# A nanobody against the repressor YtrA

The binder covers a largely helical surface of YtrA, an HTH-type transcriptional repressor from Actinomycetota. Charged side chains surround a patch of alanine, glycine and isoleucine, with a loop alongside.

Target: MAELGDWVRVDPHAARPLFDQLRTQIIAGIRDGQLTPGTRLPTVRELAGQINLAVNTVARAYRELEAAGILETRGRFGTFVARSDPADSAMATAAHTYVSTAKALGVGKGQAMRYVEAAFG

Starting nanobody: QVQLQESGGGLVQAGGSLRLSCVASGRPISAYNNVWFRQAPGKERKFVAAIYGSRTNYAESVKGRFTISRDNAKNTVHLQMNSLKPEDTAVYYCHSYEYRLGEDYWGKGTQVTVSS

In silico complex, binder last:
Amino acid sequence: MAELGDWVRVDPHAARPLFDQLRTQIIAGIRDGQLTPGTRLPTVRELAGQINLAVNTVARAYRELEAAGILETRGRFGTFVARSDPADSAMATAAHTYVSTAKALGVGKGQAMRYVEAAFG
Amino acid sequence: QVQLQESGGGLVQAGGSLRLSCVASGRPISAYNNVWFRQAPGKERKFVAAIYGSRTNYAESVKGRFTISRDNAKNTVHLQMNSLKPEDTAVYYCHSYEYRLGEDYWGKGTQVTVSS
Repeated sequence: MAELGDWVRVDPHAARPLFDQLRTQIIAGIRDGQLTPGTRLPTVRELAGQINLAVNTVARAYRELEAAGILETRGRFGTFVARSDPADSAMATAAHTYVSTAKALGVGKGQAMRYVEAAFG
Repeated sequence: QVQLQESGGGLVQAGGSLRLSCVASGRPISAYNNVWFRQAPGKERKFVAAIYGSRTNYAESVKGRFTISRDNAKNTVHLQMNSLKPEDTAVYYCHSYEYRLGEDYWGKGTQVTVSS
């Protein structure tokens, strides 16, 4: 479980709303390696206590990050940094299409991989 | 760096439609979580819709009326807004989140005004 209270800093006197400050800092924590894919976040109530914010402020930040696919909820197990990278999905789809073409043309895995290597130059 | 530019806003009567576009430069939009937010005057910014991978999500207030989509060839995210209401009046912002680097980017916004 991540200890966001150790590095999240919000300023209640700044012009930016607190939920937006929190959302921004969670994204920065992912960028900086403090939160990795699959890391479990504190509950809304736990985080609100850690950083002295209203529960609804934390809940809003979590809801927006989840709706954007940055966090994901796994029911009673909690809220996690999402493991799904959109680029991985795009590449997996392209690979399945390529392999389907190879199979239809009778091209084996070895030759299929050589075509890919040649395409990189 | 990634730059986002929104367009397609304007004045429309209630019940009408608008189509917003967000053109990205830098990296392919298929590698991002792409999000529309909106902010009405004097209000906090609110989530509207997101598209990432094969998934879409919508705020409850826009489900059935708004559709998010993307055109990878033009590196553009669209928000089709139908059955517009005065409550939809806001500046609409495009936001992209790059999963691998953990970076996010914002456009400058486009105004949508829905009159009675």

Numbering runs sequentially along each chain, without an antibody scheme. Each step makes substitutions in the incumbent, the best nanobody so far. All structures and binding outcomes are computer predictions, not measurements.

## Step 1

What does D104E do in CDR3?

Result: The calculation favors it, and it becomes the incumbent. Glu104 keeps the aspartate's salt bridge to target Arg23, while binder Glu103 gains one to target Arg31. The longer side chain may let the loop reach both arginines.

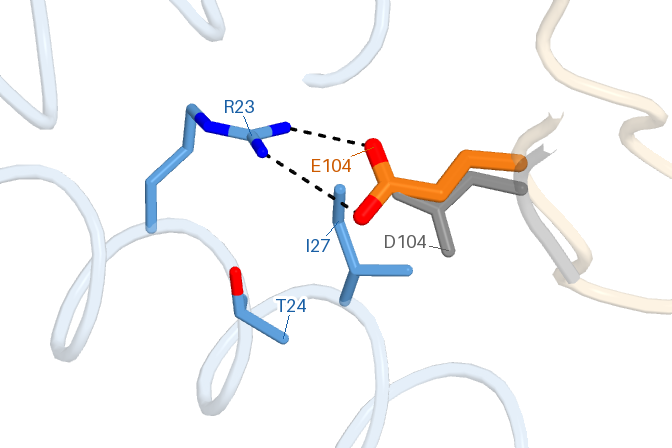
D104E beside target Arg23, Thr24 and Ile27, with the old side chain gray, the new one orange and target residues blue. In every panel, a dashed line is a polar contact in that particular model; only those that persist from model to model count as bonds in the text.

## Step 2

How does A50T fare in CDR2?

Result: It is expected to be a much weaker binder. Ala50 only grazes target Ala67 and Ala68, and the variant has no reliable pose. Threonine's branched side chain may crowd this spot.

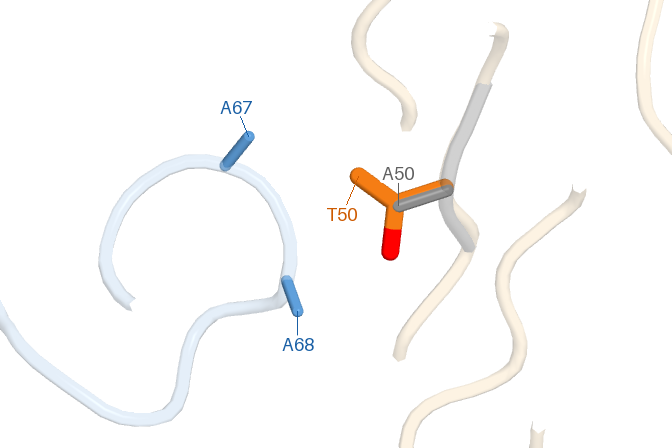
A50T overlaid on the incumbent's pose, near target Ala67 and Ala68.

## Step 3

What follows from A31S and Y32F in CDR1, with N57V in CDR2?

Result: The trio comes out behind in the prediction. The CDR1 positions keep their contacts with target Ala87 and Pro86, and binder Asn33 gains packing on target Ala68. Valine, however, cannot make Asn57's hydrogen bond to the target's Ala67 backbone, a plausible but unisolated cause.

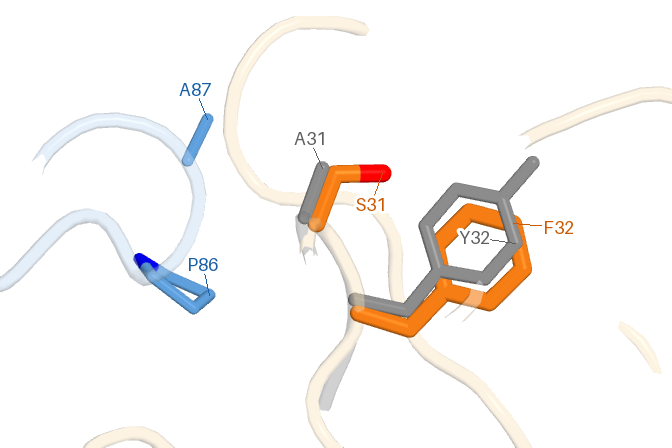
A31S and Y32F beside target Pro86 and Ala87.

## Step 4

What about R55G in CDR2, with Y97W and G102N in CDR3?

Result: The calculation strongly disfavors them, and no convincing pose emerges. In the incumbent, Tyr97 packs against target Ile27 and Ile70, while Arg55 and Gly102 make only glancing contact. Tryptophan could be too bulky, but any of the three may be responsible.

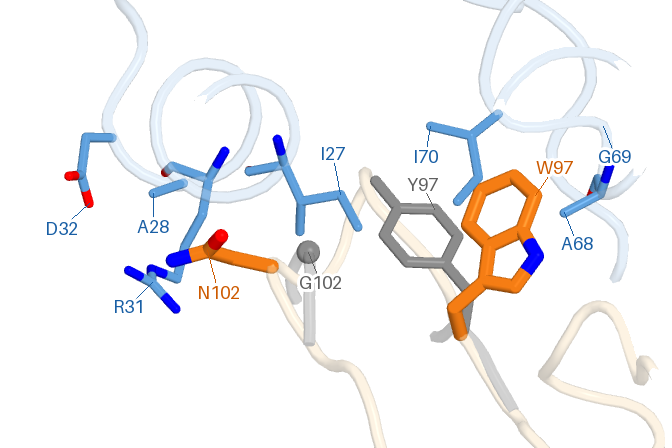
Y97W and G102N overlaid on the incumbent's pose, near target Ile27, Arg31 and Ile70.

## Step 5

How do S30T, R55Y and Y97Q fare together?

Result: They are predicted to diminish binding sharply, leaving no dependable pose. Binder Ser30 and Arg55 lie at the fringe of the interface. Suspicion therefore falls on replacing Tyr97's ring with a polar amide beside the target's isoleucines, though this remains an inference.

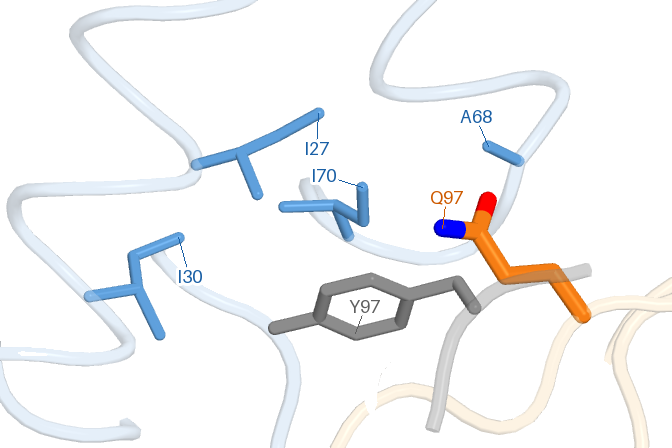
Y97Q near target Ile27, Ile30 and Ile70.

## Step 6

What does G102D do alone?

Result: It falls far behind in the prediction. Gly102 brushes target Ile27 and Arg31, so an acid might seem a natural partner, yet the model cannot place the variant confidently. CDR3 may need glycine's backbone freedom.

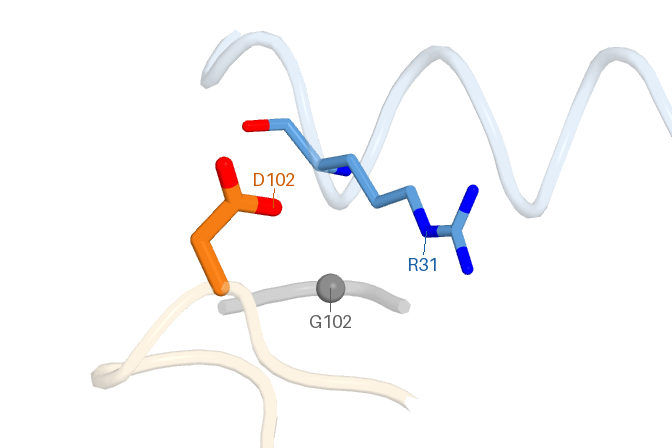
G102D near target Arg31.

## Step 7

And the longer acid, G102E?

Result: This too is expected to bind far more weakly. Extra reach toward target Arg31 yields no credible pose, which suggests that losing glycine matters more than the acid's length.

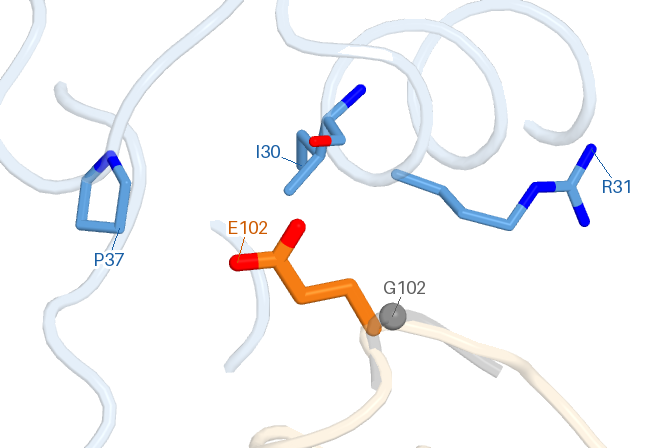
G102E near target Ile30, Arg31 and Pro37.

## Step 8

What comes of A31P, Y99M and R100K?

Result: The calculation disfavors the set. Met99 still packs on the target loop but lacks Tyr99's hydrogen bonds to the Ala82 and Arg83 backbone. Lys100 loses the salt bridges to target Asp85 and Asp88, Pro31 leaves target Ala87, and binder Glu103 loses its bridge. The blame cannot be apportioned.

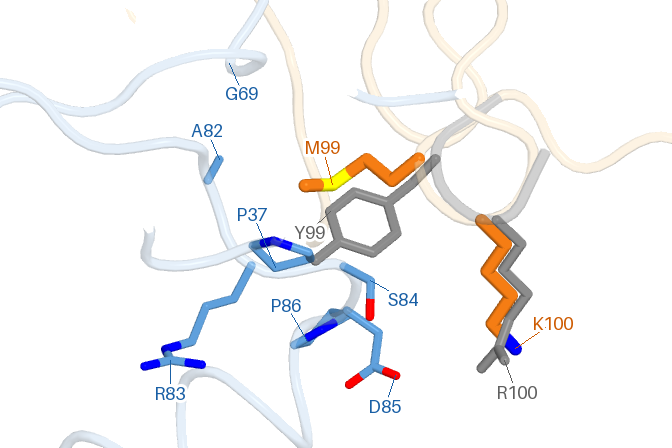
Y99M and R100K beside target Ala82 through Pro86.

## Step 9

How does G102Y fare?

Result: It is predicted to diminish binding. The ring packs on target Ile30 and Arg31, but binder Asn33 and Tyr99 lose hydrogen bonds to target Gly69 and Ala82, and binder Ala31 loses its packing. A side chain here apparently disturbs the wider fit.

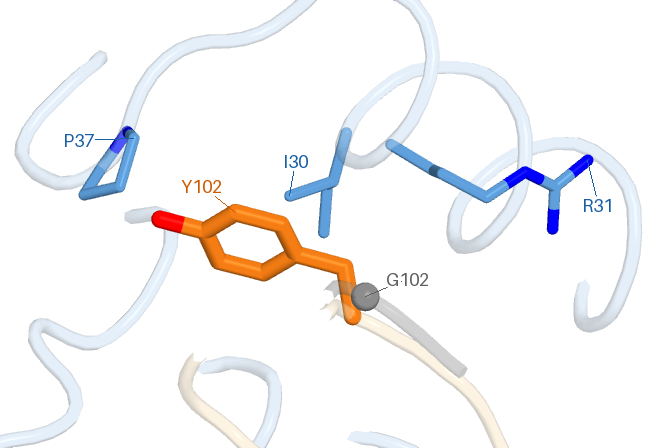
G102Y beside target Ile30, Arg31 and Pro37.

## Step 10

What does Y52W do in CDR2?

Result: The prediction is essentially unchanged, and the incumbent stays. Tryptophan covers target Ala68 and Gly69 as tyrosine does, while binder Ala31 loses its packing. The larger ring seems to add nothing useful.

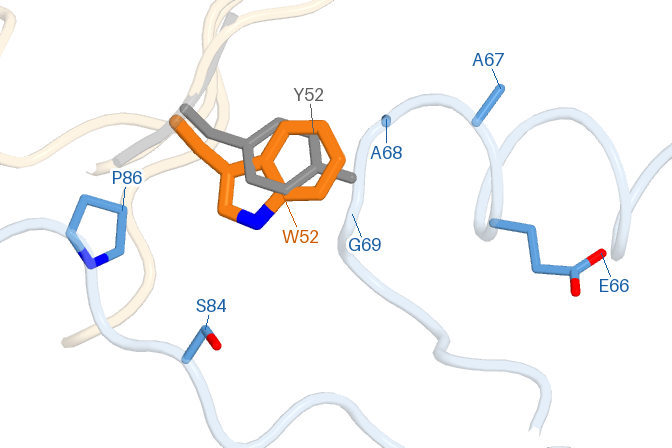
Y52W beside target Ala68 and Gly69.

## Step 11

What happens with Y52A, Y99L and E104D?

Result: A much weaker binder is expected, with no settled pose. The substitutions remove rings from target Gly69 and the loop around Ser84, and they reverse step 1. These costs may add up.

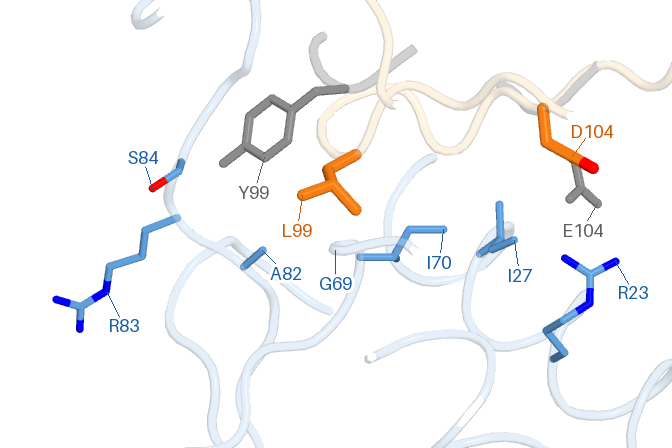
Y99L and E104D overlaid on the incumbent's pose, near target Arg23, Arg83 and Ser84.

## Step 12

What does Y99F do alone?

Result: It comes out about level in the prediction and is not kept. Phenylalanine loses the backbone hydrogen bonds but still packs along target Arg83 to Pro86 and also reaches Pro37. Binder Ala31 and Arg45 lose contacts too. The ring appears to matter more than its hydroxyl.

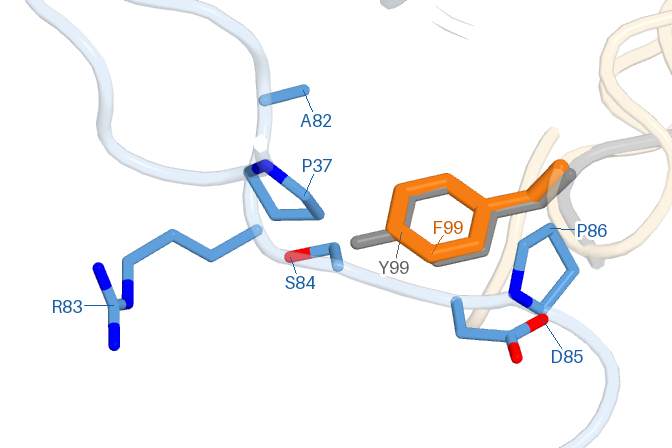
Y99F beside target Pro37 and Ala82 through Pro86.

## Step 13

How do Y52M, Y99G and E103D fare?

Result: They are heavily disfavored by the calculation, which finds no trustworthy pose. Glycine removes the ring that lies along the target loop, perhaps the main cost. Binder position 52 also loses its ring, and the acid facing target Arg31 is shortened.

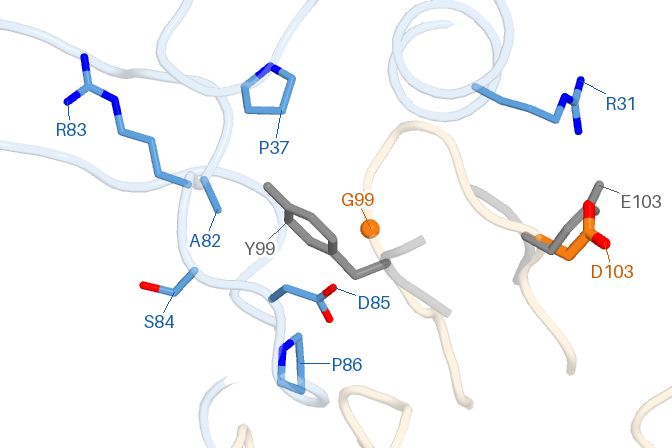
Y99G and E103D overlaid on the incumbent's pose, near target Arg31 and Ala82 through Pro86.

## Step 14

What about A31S, V35I and N57Y?

Result: Predicted binding drops steeply, and the pose is unresolved. Val35 packs on target Ala68, and Asn57 hydrogen-bonds to the backbone of target Ala67. Enlarging both may crowd this patch, though neither is tested alone.

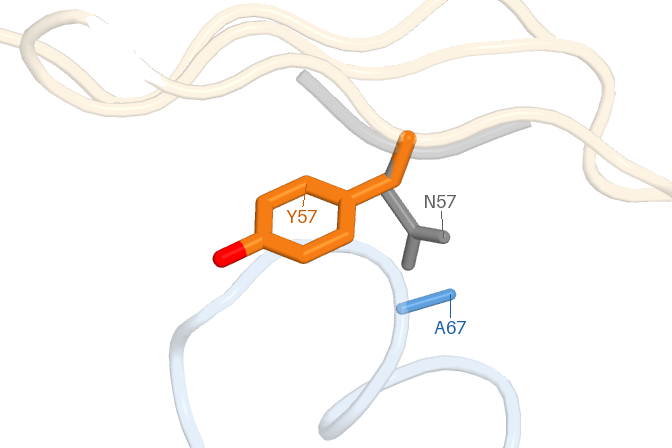
N57Y overlaid on the incumbent's pose, near target Ala67.

## Step 15

What follows from N33S, Y99F and R100F?

Result: The variant is expected to be a weaker binder. Ser33 keeps the hydrogen bond to target Ala68 but not to Gly69, and Phe99 shifts onto Gly69. Uncharged Phe100 makes no lasting contact, and binder Ala31 and Glu103 lose theirs. Since Y99F alone is neutral, the other substitutions, or the combination, probably carry the cost.

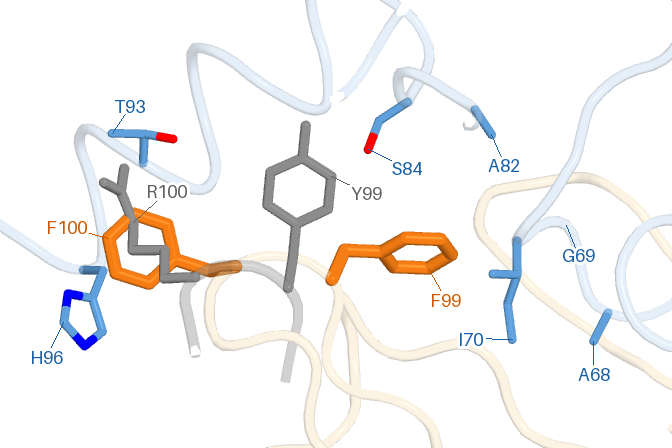
Y99F and R100F near target Gly69, Ser84, Thr93 and His96.

## Step 16

What does R100K do alone?

Result: The calculation sees little difference, so arginine stays. Lysine keeps the packing and salt bridge with target Asp85 while losing the bridge to Asp88. A positive charge near this acidic pair may suffice.

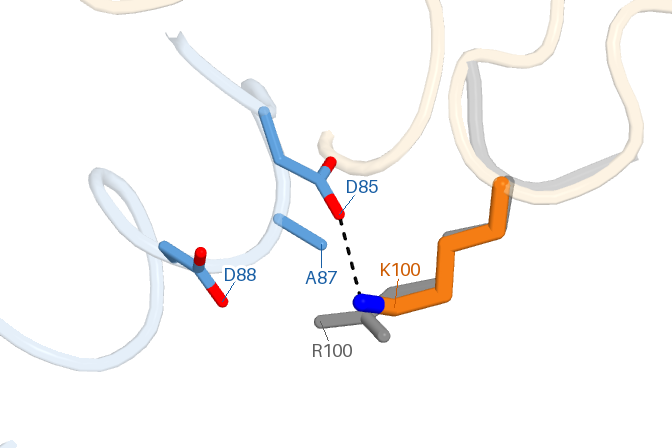
R100K beside target Asp85, Ala87 and Asp88.

## Step 17

How do Y52N, L101K and E103R fare?

Result: Together they are predicted to boost binding, and all three enter the incumbent. Asn52 trades packing on target Ala68 and Gly69 for a hydrogen bond to the Ser84 backbone and packing on Pro86. Lys101, like the leucine, only skims target Arg31. Arg103 gives up a salt bridge and packs on that arginine despite their like charges.

In the binder's framework, Phe37 moves from target Glu64 onto Ala67 and Ala68, and Glu44 gains a salt bridge to target Arg63. Binder Ala31 loses its packing, and Asn33 its bond to target Gly69. The nanobody seems to reseat itself, and no single substitution can take the credit.

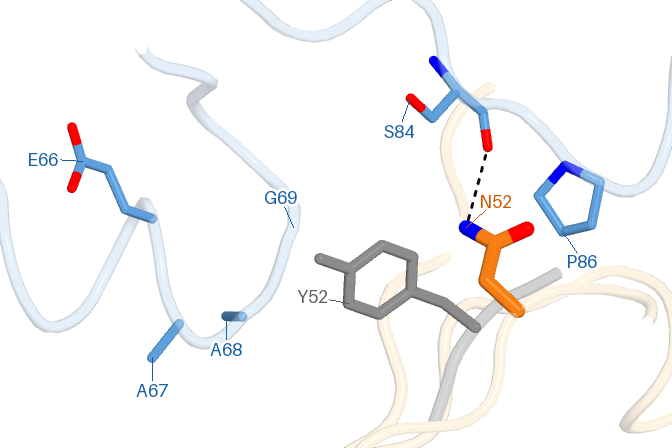
Y52N among target Ala68, Gly69, Ser84 and Pro86.

## Step 18

What comes of N33Y, G53L and Y97F?

Result: They finish far behind in the prediction. Tyr33 exchanges a backbone hydrogen bond to target Ala68 for one to Ser84, and packs on Gly69 and Pro86. Leu53 reaches target Ser89, and Phe97 adds Ile27 to Ile70. Binder Arg45 bridges to target Asp20, but Asn52 loses its hydrogen bond, and Phe37 and Tyr99 lose some packing. Tyr33 may displace Asn52, although the contacts do not explain so large a drop.

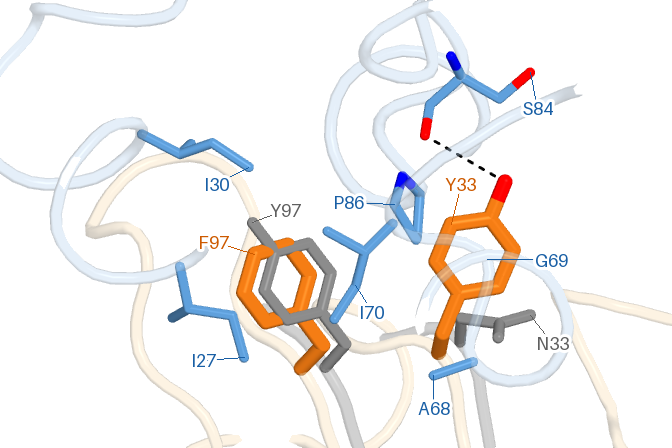
N33Y and Y97F among target Ile27, Gly69, Ile70, Ser84 and Pro86.

## What this target wants

The best design comes from step 17 and carries Y52N, L101K, E103R and D104E. It has a confidently modelled interface and is predicted to bind far better than the start.

Final nanobody: QVQLQESGGGLVQAGGSLRLSCVASGRPISAYNNVWFRQAPGKERKFVAAINGSRTNYAESVKGRFTISRDNAKNTVHLQMNSLKPEDTAVYYCHSYEYRKGREYWGKGTQVTVSS

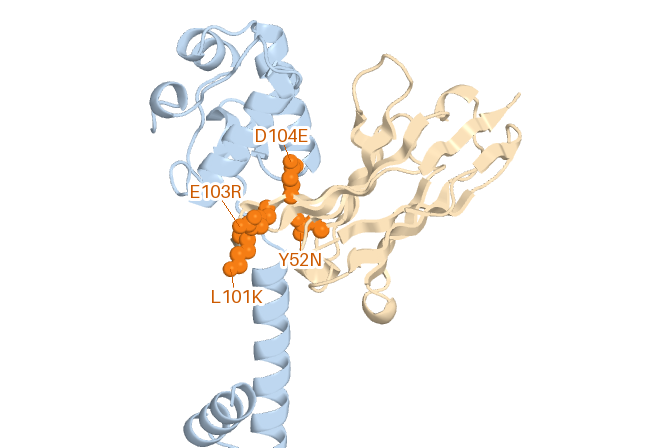
The final complex, with the target pale blue, the binder pale orange and side chains that differ from the start as orange spheres.

At the center, the predictions favor close packing on target Ala67 and Ala68 by binder Val35, Phe37 and Phe47, with Tyr97 against target Ile70. Small amides at binder positions 33 and 52 hydrogen-bond to the backbone of target Ala68 and Ser84. An aromatic ring at binder position 99 suits the target loop, and its hydroxyl appears optional.

Around the edge, they favor glutamate at binder position 104 for target Arg23, and a positive side chain at 100 for target Asp85 or Asp88. Framework Glu44 and Arg45 pair with target Arg63 and Glu64. Lys101 and Arg103 are supported only in combination with Asn52.

The predictions argue against replacing binder Gly102 or putting threonine at position 50. Less certainly, they discourage changing Tyr97 or Asn57, or adding bulk at 33, 35 and 53. A residue that hardly meets the target can still be costly to change.